Target, a bacterial GatB/YqeY domain-containing protein: MIIEEIKKANIQAMKDKDQKARAIYSVIMNKHLMATVDARTNGKEVDDADMVRIIQKTIKELEEERDNYKKVGNLEEVESIEYQKSLLEKYLPKLLSNEEIKAIIMTLDDKTVPSVMRHFKTNYNGKCDMKAVSDVLKTL

Starting design, an 82-residue minibinder: SPLPPFPTLRQREFFAALGNGRRLLERGKASRDPGEKRSLLEDAERYFEPIQESFRGDPQIPDASSRTNEESLAETRRLLAQ

Modelled complex:
């Protein structure tokens, strides 16, 4: 379970004296607790799909905080936040990058929009952002 | 000042947890059903206890807010001991 992996990672961060990792793992553990109490009220449990949603939201919140630190010129905190994001990103589903999407498109005989979109929907379902496929296609 | 001029993620997590715990504590205090009362108070403790540990000494958290969490945890535990 993702939550158990994060608890273990927090213990390792404590041993490594990695304060930035501990800080972000503590945030995730607190969000999980809040979700657990809410889920129990409805007779439900927090699962890995819920944890992915929690992590995705936390990454967006980190991006907002990074942008705020950038505006005030604190680049040390910007770097720390990028590190924290990288720690969380390993728990997310791996999606094709724009470069990988482009490389796949370039292998296709039929590069028309309908054909390309069908190809990705058929062969890469759940592995790509279809808006990203469309955007990459527009650059070609 | 050591605090940034904007709300931080850690501040938002602290105050969300404190608020949730305090709402449950007040519901637990008002409940006349012993089973419901215990469940609500146990849930309130689950909010207060971890944030006290996780945010101990955090410069982003005002001392008054940390003291409120401390007092809320103590009150919750006193009620659970009854």
């Amino acid at each position: 379970m993702i939550i158990e992996e994060i608890k273990k990672a927090n213990i390792q961060a404590m041993k490594d004296k990695d304060q930035k990792a501990r800080a972000i793992y503590s945030v995730i553990m607190n969000k999980h607790l809040m979700a657990t109490v809410d889920a129990r009220t409805n007779g439900k449990e927090v699962d890995d799909a819920d944890m992915v949603r929690i992590i995705q939201k936390t990454i967006k919140e980190l991006e907002e905080e990074r942008d705020n630190y950038k505006k005030v010129g604190n680049l040390e905190e910007v770097e720390s936040i990028e590190y924290q994001k990288s720690l969380l990103e390993k728990y997310l589903p791996k999606l094709l990058s724009n470069e990988e999407i482009k490389a796949i498109i370039m292998t296709l005989d039929d590069k028309t929009v309908p054909s390309v979109m069908r190809h990705f929907k058929t062969n890469y379902n759940g592995k790509c952002d279809m808006k990203a496929v469309s955007d990459v296609l527009k650059t070609l | 000042s050591p605090l940034p001029p904007f709300p931080t993620l850690r501040q938002r997590e602290f105050f969300a947890a404190l608020g949730n715990g305090r709402r449950l504590l007040e519901r637990g205090k008002a409940s006349r059903d012993p089973g419901e009362k215990r469940s609500l108070l146990e849930d309130a403790e689950r909010y207060f206890e971890p944030i006290q540990e996780s945010f101990r000494g955090d410069p982003q958290i005002p001392d008054a807010s940390s003291r409120t969490n401390e007092e809320s945890l103590a009150e919750t535990r006193r009620l659970l001991a009854q």

The site lies on the target's helices. In a binder loop, P4, F6 and T8 lie against a patch formed by target E65, N68 and Y69. Binder helix 1 reaches target V27, K31, M34, E61 and L62, while helix 2 meets target L33, M34, V37 and R40.

All structures and binding effects here are computed predictions, not measurements. Each variant is made from, and compared with, the best design so far, called the parent.

Problem: Classify the predicted effect of F6H, in the binder's loop, on affinity: enhancing, neutral or detrimental?

Solution: Strongly detrimental. F6 rests against target N68 and Y69, whereas the histidine variant yields no reliable model of the complex. A smaller, more polar ring probably suits this patch poorly. The parent stays.

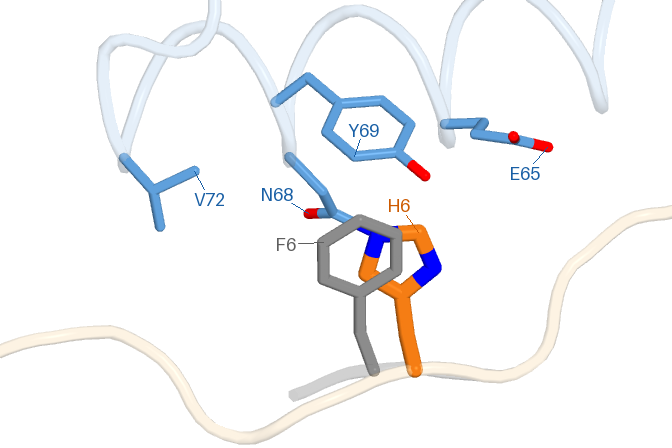
F6H beside target E65, N68, Y69 and V72, with the old side chain gray, the new one orange and target residues blue. Dashes in these pictures mark polar contacts in a single prediction; only those that persist from model to model count as bonds in the text.

Problem: Suppose F6N were present, with F55L in helix 2. Would binding be predicted to weaken?

Solution: Yes, greatly. No convincing bound arrangement emerges, and the parent is kept. Binder F55 has no consistent target contact, so suspicion falls on losing the F6 ring from target N68 and Y69, though the pair cannot settle this.

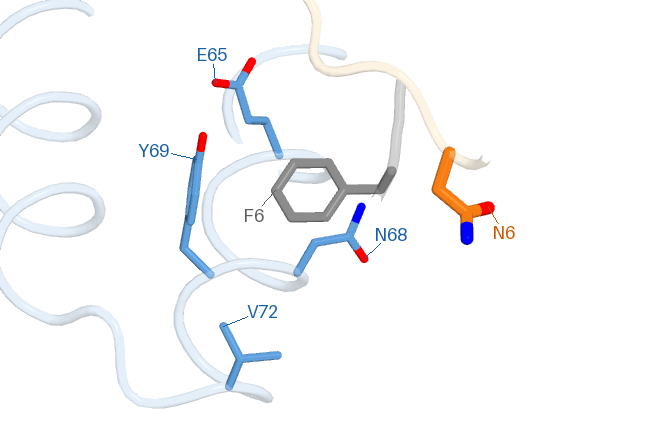
F6N with target E65, N68, Y69 and V72.

Problem: Would P50L, in helix 2, likely compromise the binder's hold?

Solution: Unlikely; the hold is predicted to tighten. Proline touches only target L33, while leucine also reaches M29 and N30. Binder R46 and Y47 gain contact with L33 too. The longer nonpolar side chain may cover this surface better, and leucine generally suits helices better than proline. P50L is carried forward.

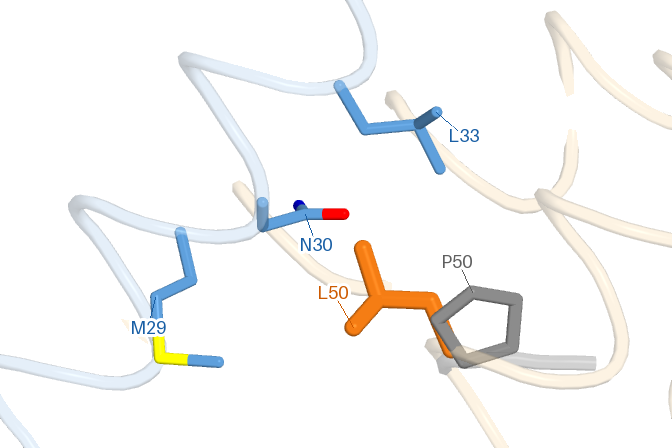
P50L with target M29, N30 and L33.

Problem: How should the expected effect of F6L with A17L, in helix 1, be classified?

Solution: Strongly detrimental. The binder can no longer be placed reliably. F6L removes the ring lying against target N68 and Y69, while A17L enlarges a residue with no stable target contact. Either may contribute, and neither is kept.

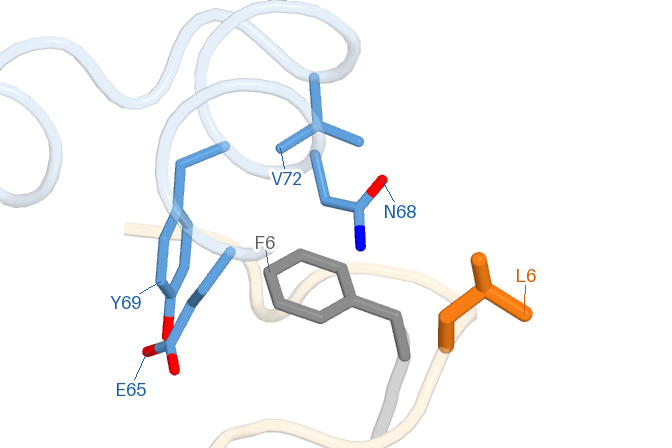
F6L with target E65, N68, Y69 and V72.

Problem: Suppose helix 2 carried D43L. Would the modelled binding be poorer?

Solution: Yes. Both residues touch target V37, but only aspartate forms a salt bridge with target R40. Losing that charge pair is the likely cost, and D43 stays.

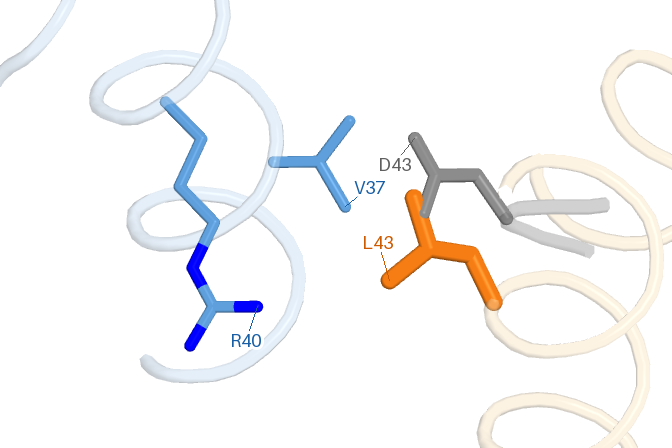
D43L with target V37 and R40.

Problem: Would T8I in the loop and Y47F in helix 2 likely loosen the hold?

Solution: No, a firmer hold is predicted. T8 only grazes target E65 and Y69, whereas isoleucine settles against E65. F47 keeps tyrosine's contacts with target L33, M34 and V37, a nonpolar patch that may have little use for a hydroxyl. Binder F6 also gains target V72, and binder A16 and N20 gain target M34. The credit cannot be divided, and both substitutions join the parent.

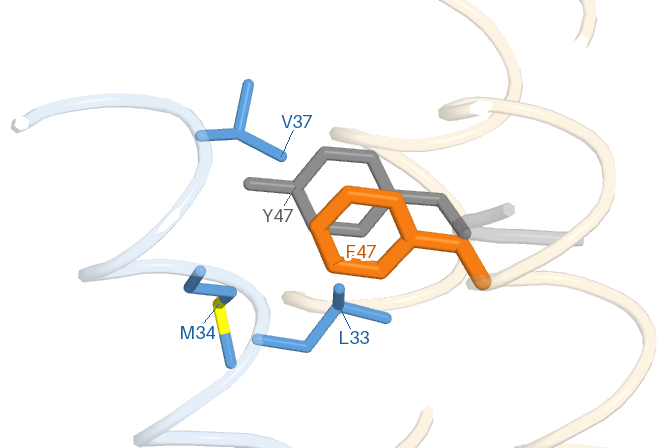
Y47F with target L33, M34 and V37.

Problem: Is N20V, in helix 1, predicted to be enhancing, neutral or detrimental?

Solution: Neutral. Asparagine and valine both lean on target M34, suggesting that this contact does not need the amide. N20 remains.

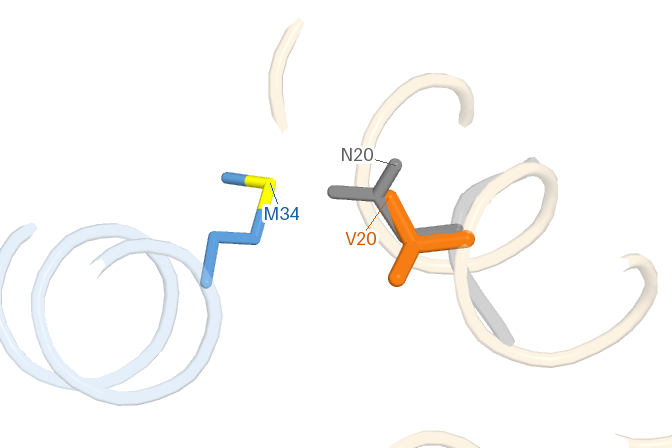
N20V with target M34.

Problem: Suppose F6V came with R46E in helix 2. Would poorer binding be expected?

Solution: Yes, far poorer. Valine keeps target N68 but loses Y69 and V72. Glutamate preserves the contact with target L33 and removes a positive charge near target R40. That ought to help, so the shortened loop side chain is the likelier cause. The parent stands.

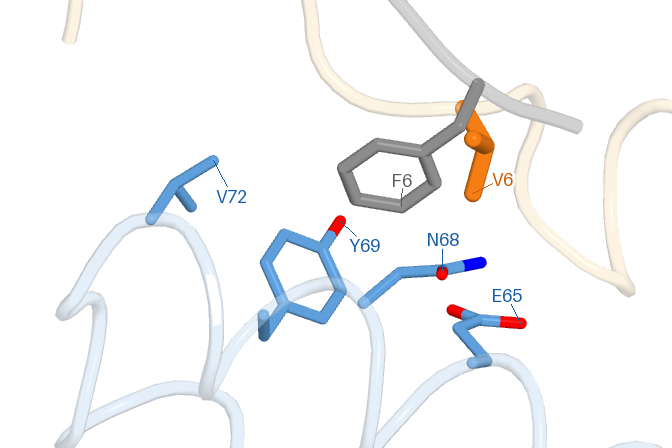
F6V with target E65, N68, Y69 and V72.

Problem: Would L9Y in helix 1 and E53R in helix 2 likely compromise the hold?

Solution: Yes, severely, in the prediction. L9 sits against target V27, E61 and L62, with a backbone hydrogen bond to E65. Tyrosine touches V27, L62 and E65 but lacks that bond. The binder shifts, and its F6 loses target N68, Y69 and V72. Position 53 keeps its backbone hydrogen bond to target R22, so tyrosine's bulk seems the more plausible cause. Both are dropped.

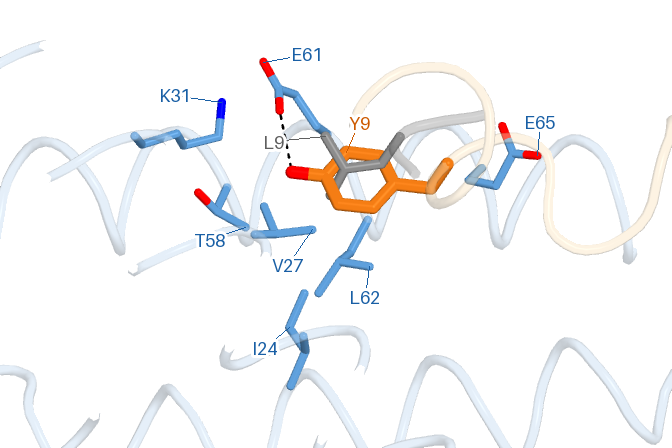
L9Y with target residues including V27, E61, L62 and E65.

Problem: Classify the predicted effect of L24F, in helix 1, together with F47Y.

Solution: Detrimental. Position 24 still touches target V37, and position 47 still covers L33, M34 and V37. However, binder N20 loses target M34 and binder D43 loses V37. Added bulk at either position may disturb neighboring packing. The parent is unchanged.

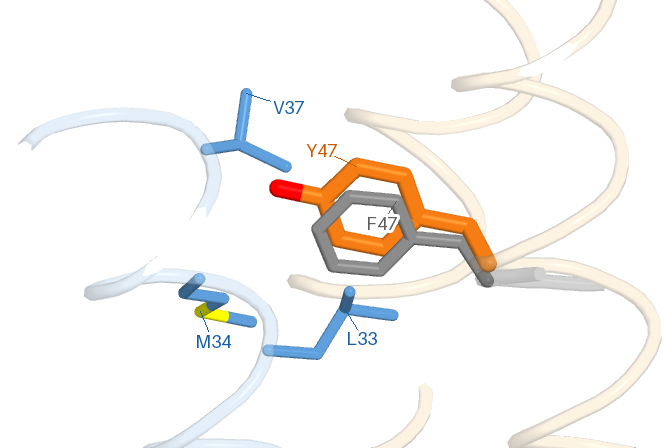
F47Y with target L33, M34 and V37.

Problem: Suppose L24F were paired with L50D. Would predicted binding suffer?

Solution: Yes, greatly. F24 keeps target V37, but aspartate loses M29 and N30, retaining only L33. Binder D43 leaves V37, and binder E53 loses its backbone hydrogen bond to target R22. Since L24F does less harm alongside F47Y, a short, charged residue on this largely nonpolar patch probably explains much of the loss. Neither is kept.

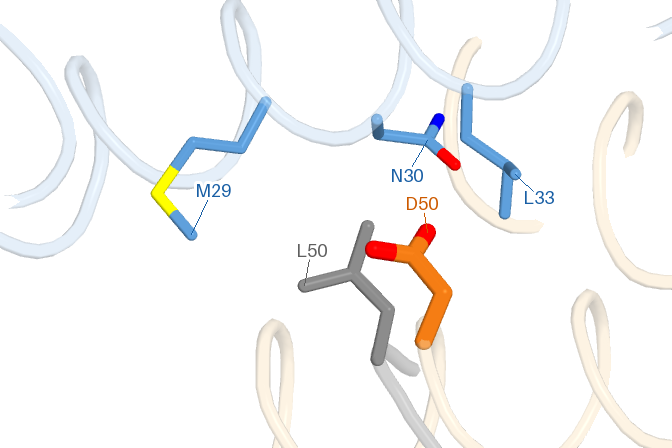
L50D with target M29, N30 and L33.

Problem: Would F6L alone likely weaken the hold?

Solution: Yes, a weaker hold is predicted. Where phenylalanine spans target N68, Y69 and V72, leucine merely brushes N68, and binder I8 loses target E65. Being nonpolar is apparently not enough without the broad ring. F6 stays.

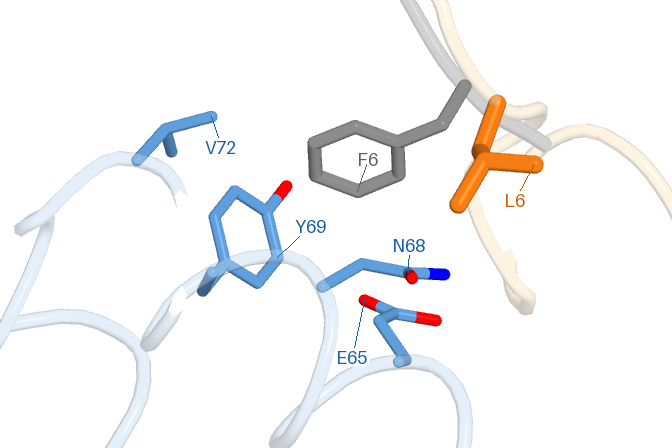
F6L with target E65, N68, Y69 and V72.

Problem: Is the computed effect of R10V with L24M, both in helix 1, enhancing, neutral or detrimental?

Solution: Neutral. R10 lies against target A23 and forms a hydrogen bond to its backbone, whereas valine scarcely reaches it. Methionine keeps leucine's contact with target V37. The contacts do not explain why losing the bond costs so little. Neither substitution is carried forward.

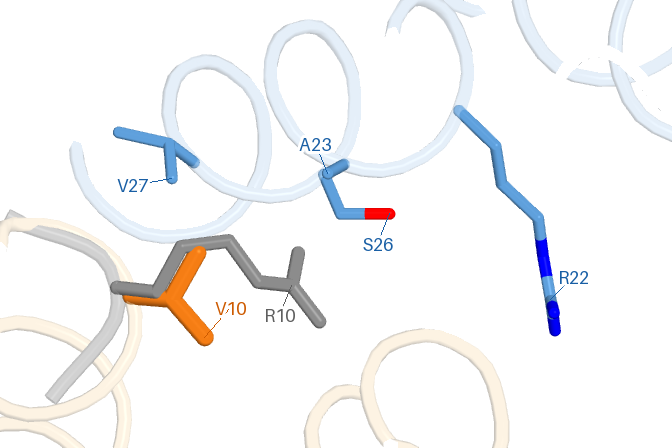
R10V with target R22, A23, S26 and V27.

Problem: Suppose helix 1 carried E13Y. Would the predicted binding be poorer?

Solution: Yes, poorer. E13 touches target V27 and K31 and forms a salt bridge with K31, although it lies near the like-charged target E61. Tyrosine keeps both contacts, adds target M34 and trades the bridge for a hydrogen bond. The bulky ring's extra contact may not repay that trade, and the parent is retained.

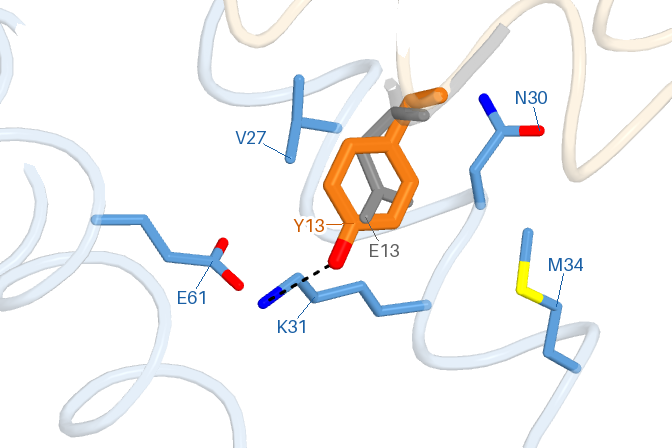
E13Y with target V27, N30, K31, M34 and E61.

Problem: Would F6N, as the only substitution, likely compromise the hold?

Solution: Yes, a much weaker hold is expected. Asparagine hardly reaches target N68 and loses Y69 and V72, while binder A16 loses target M34. Asparagine likely lacks both the size and the nonpolar surface this patch favors. The parent stays.

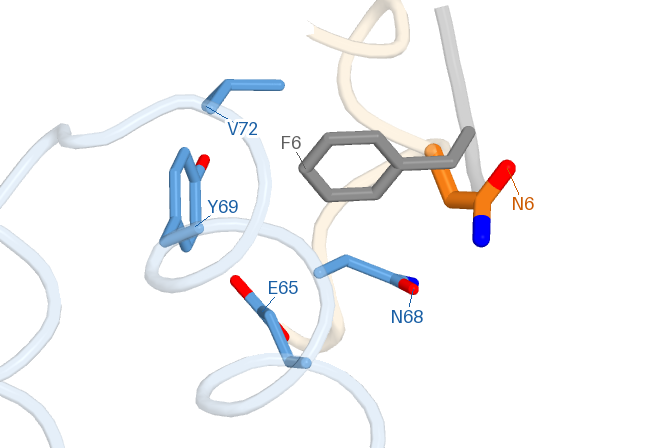
F6N with target E65, N68, Y69 and V72.

Problem: Classify the predicted effect of A17I, in helix 1, on affinity.

Solution: Strongly detrimental. Alanine only skims target N30 and M34. Isoleucine presses on N30, and binder N20 gains a hydrogen bond to it, but the binder shifts. Its I8 loses target E65, and its L9 loses target V27 and E61. The larger side chain probably acts as a wedge, and A17 remains.

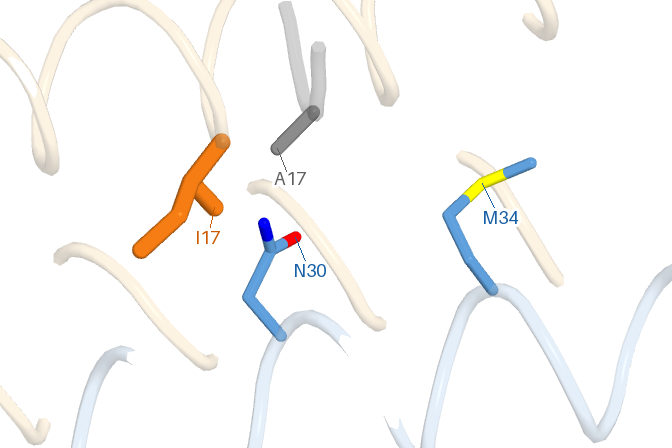
A17I with target N30 and M34.

Problem: Suppose E13V were present. Would modelled binding be poorer?

Solution: No, it is predicted to be far better. Valine keeps target V27, gives up K31 and its salt bridge, and gains N30. Binder S54 also forms a hydrogen bond to N30. Removing the negative charge near target E61 may help, but tyrosine removes it too and fares worse, so valine's compact shape probably matters. This variant becomes the parent.

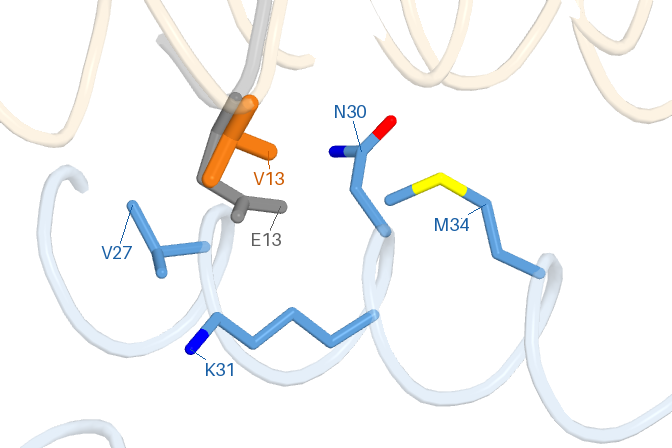
E13V with target V27, N30, K31 and M34.

Problem: Would I51S, in helix 2, likely loosen the hold?

Solution: Unlikely; the predicted hold stays about the same. Both residues make only glancing contact with target N30, so the position seems to contribute little. I51 is kept.

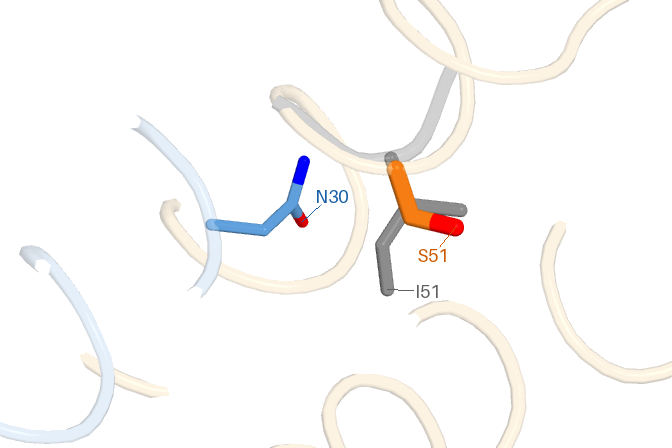
I51S with target N30.

The best design carries T8I, E13V, Y47F and P50L. It is predicted to bind far better than the start, and its interface is modelled with confidence.

Final sequence: SPLPPFPILRQRVFFAALGNGRRLLERGKASRDPGEKRSLLEDAERFFELIQESFRGDPQIPDASSRTNEESLAETRRLLAQ

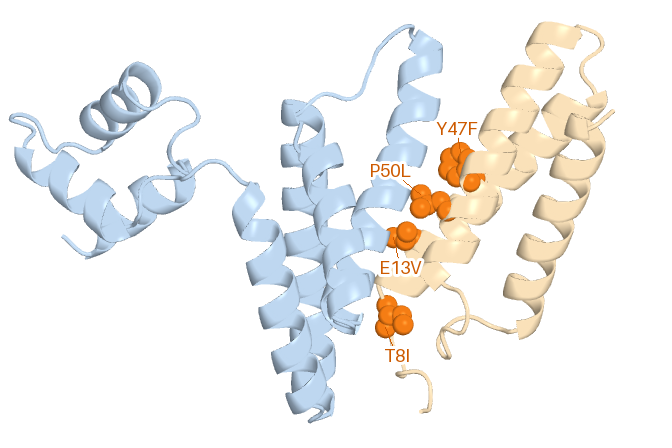
The final complex, with the target pale blue, the binder pale orange and side chains that differ from the start as orange spheres.

The predictions favor a broad, nonpolar ring at binder position 6, against target N68, Y69 and V72, and leucine at 9, against V27, E61 and L62. They favor compact valine at 13, beside target V27 and N30, and leucine at 50, across M29, N30 and L33. Isoleucine at 8, on target E65, and phenylalanine at 47, on L33, M34 and V37, are supported as a pair. Aspartate at 43 supplies a charge partner for target R40.

Binder positions 10, 20 and 51 tolerate the substitutions tried, and 24 accepts methionine. The predictions argue against smaller or polar residues at 6, tyrosine at 13, added bulk at 17 and losing the charge at 43. Less directly, they also disfavor a large ring at 9 or aspartate at 50.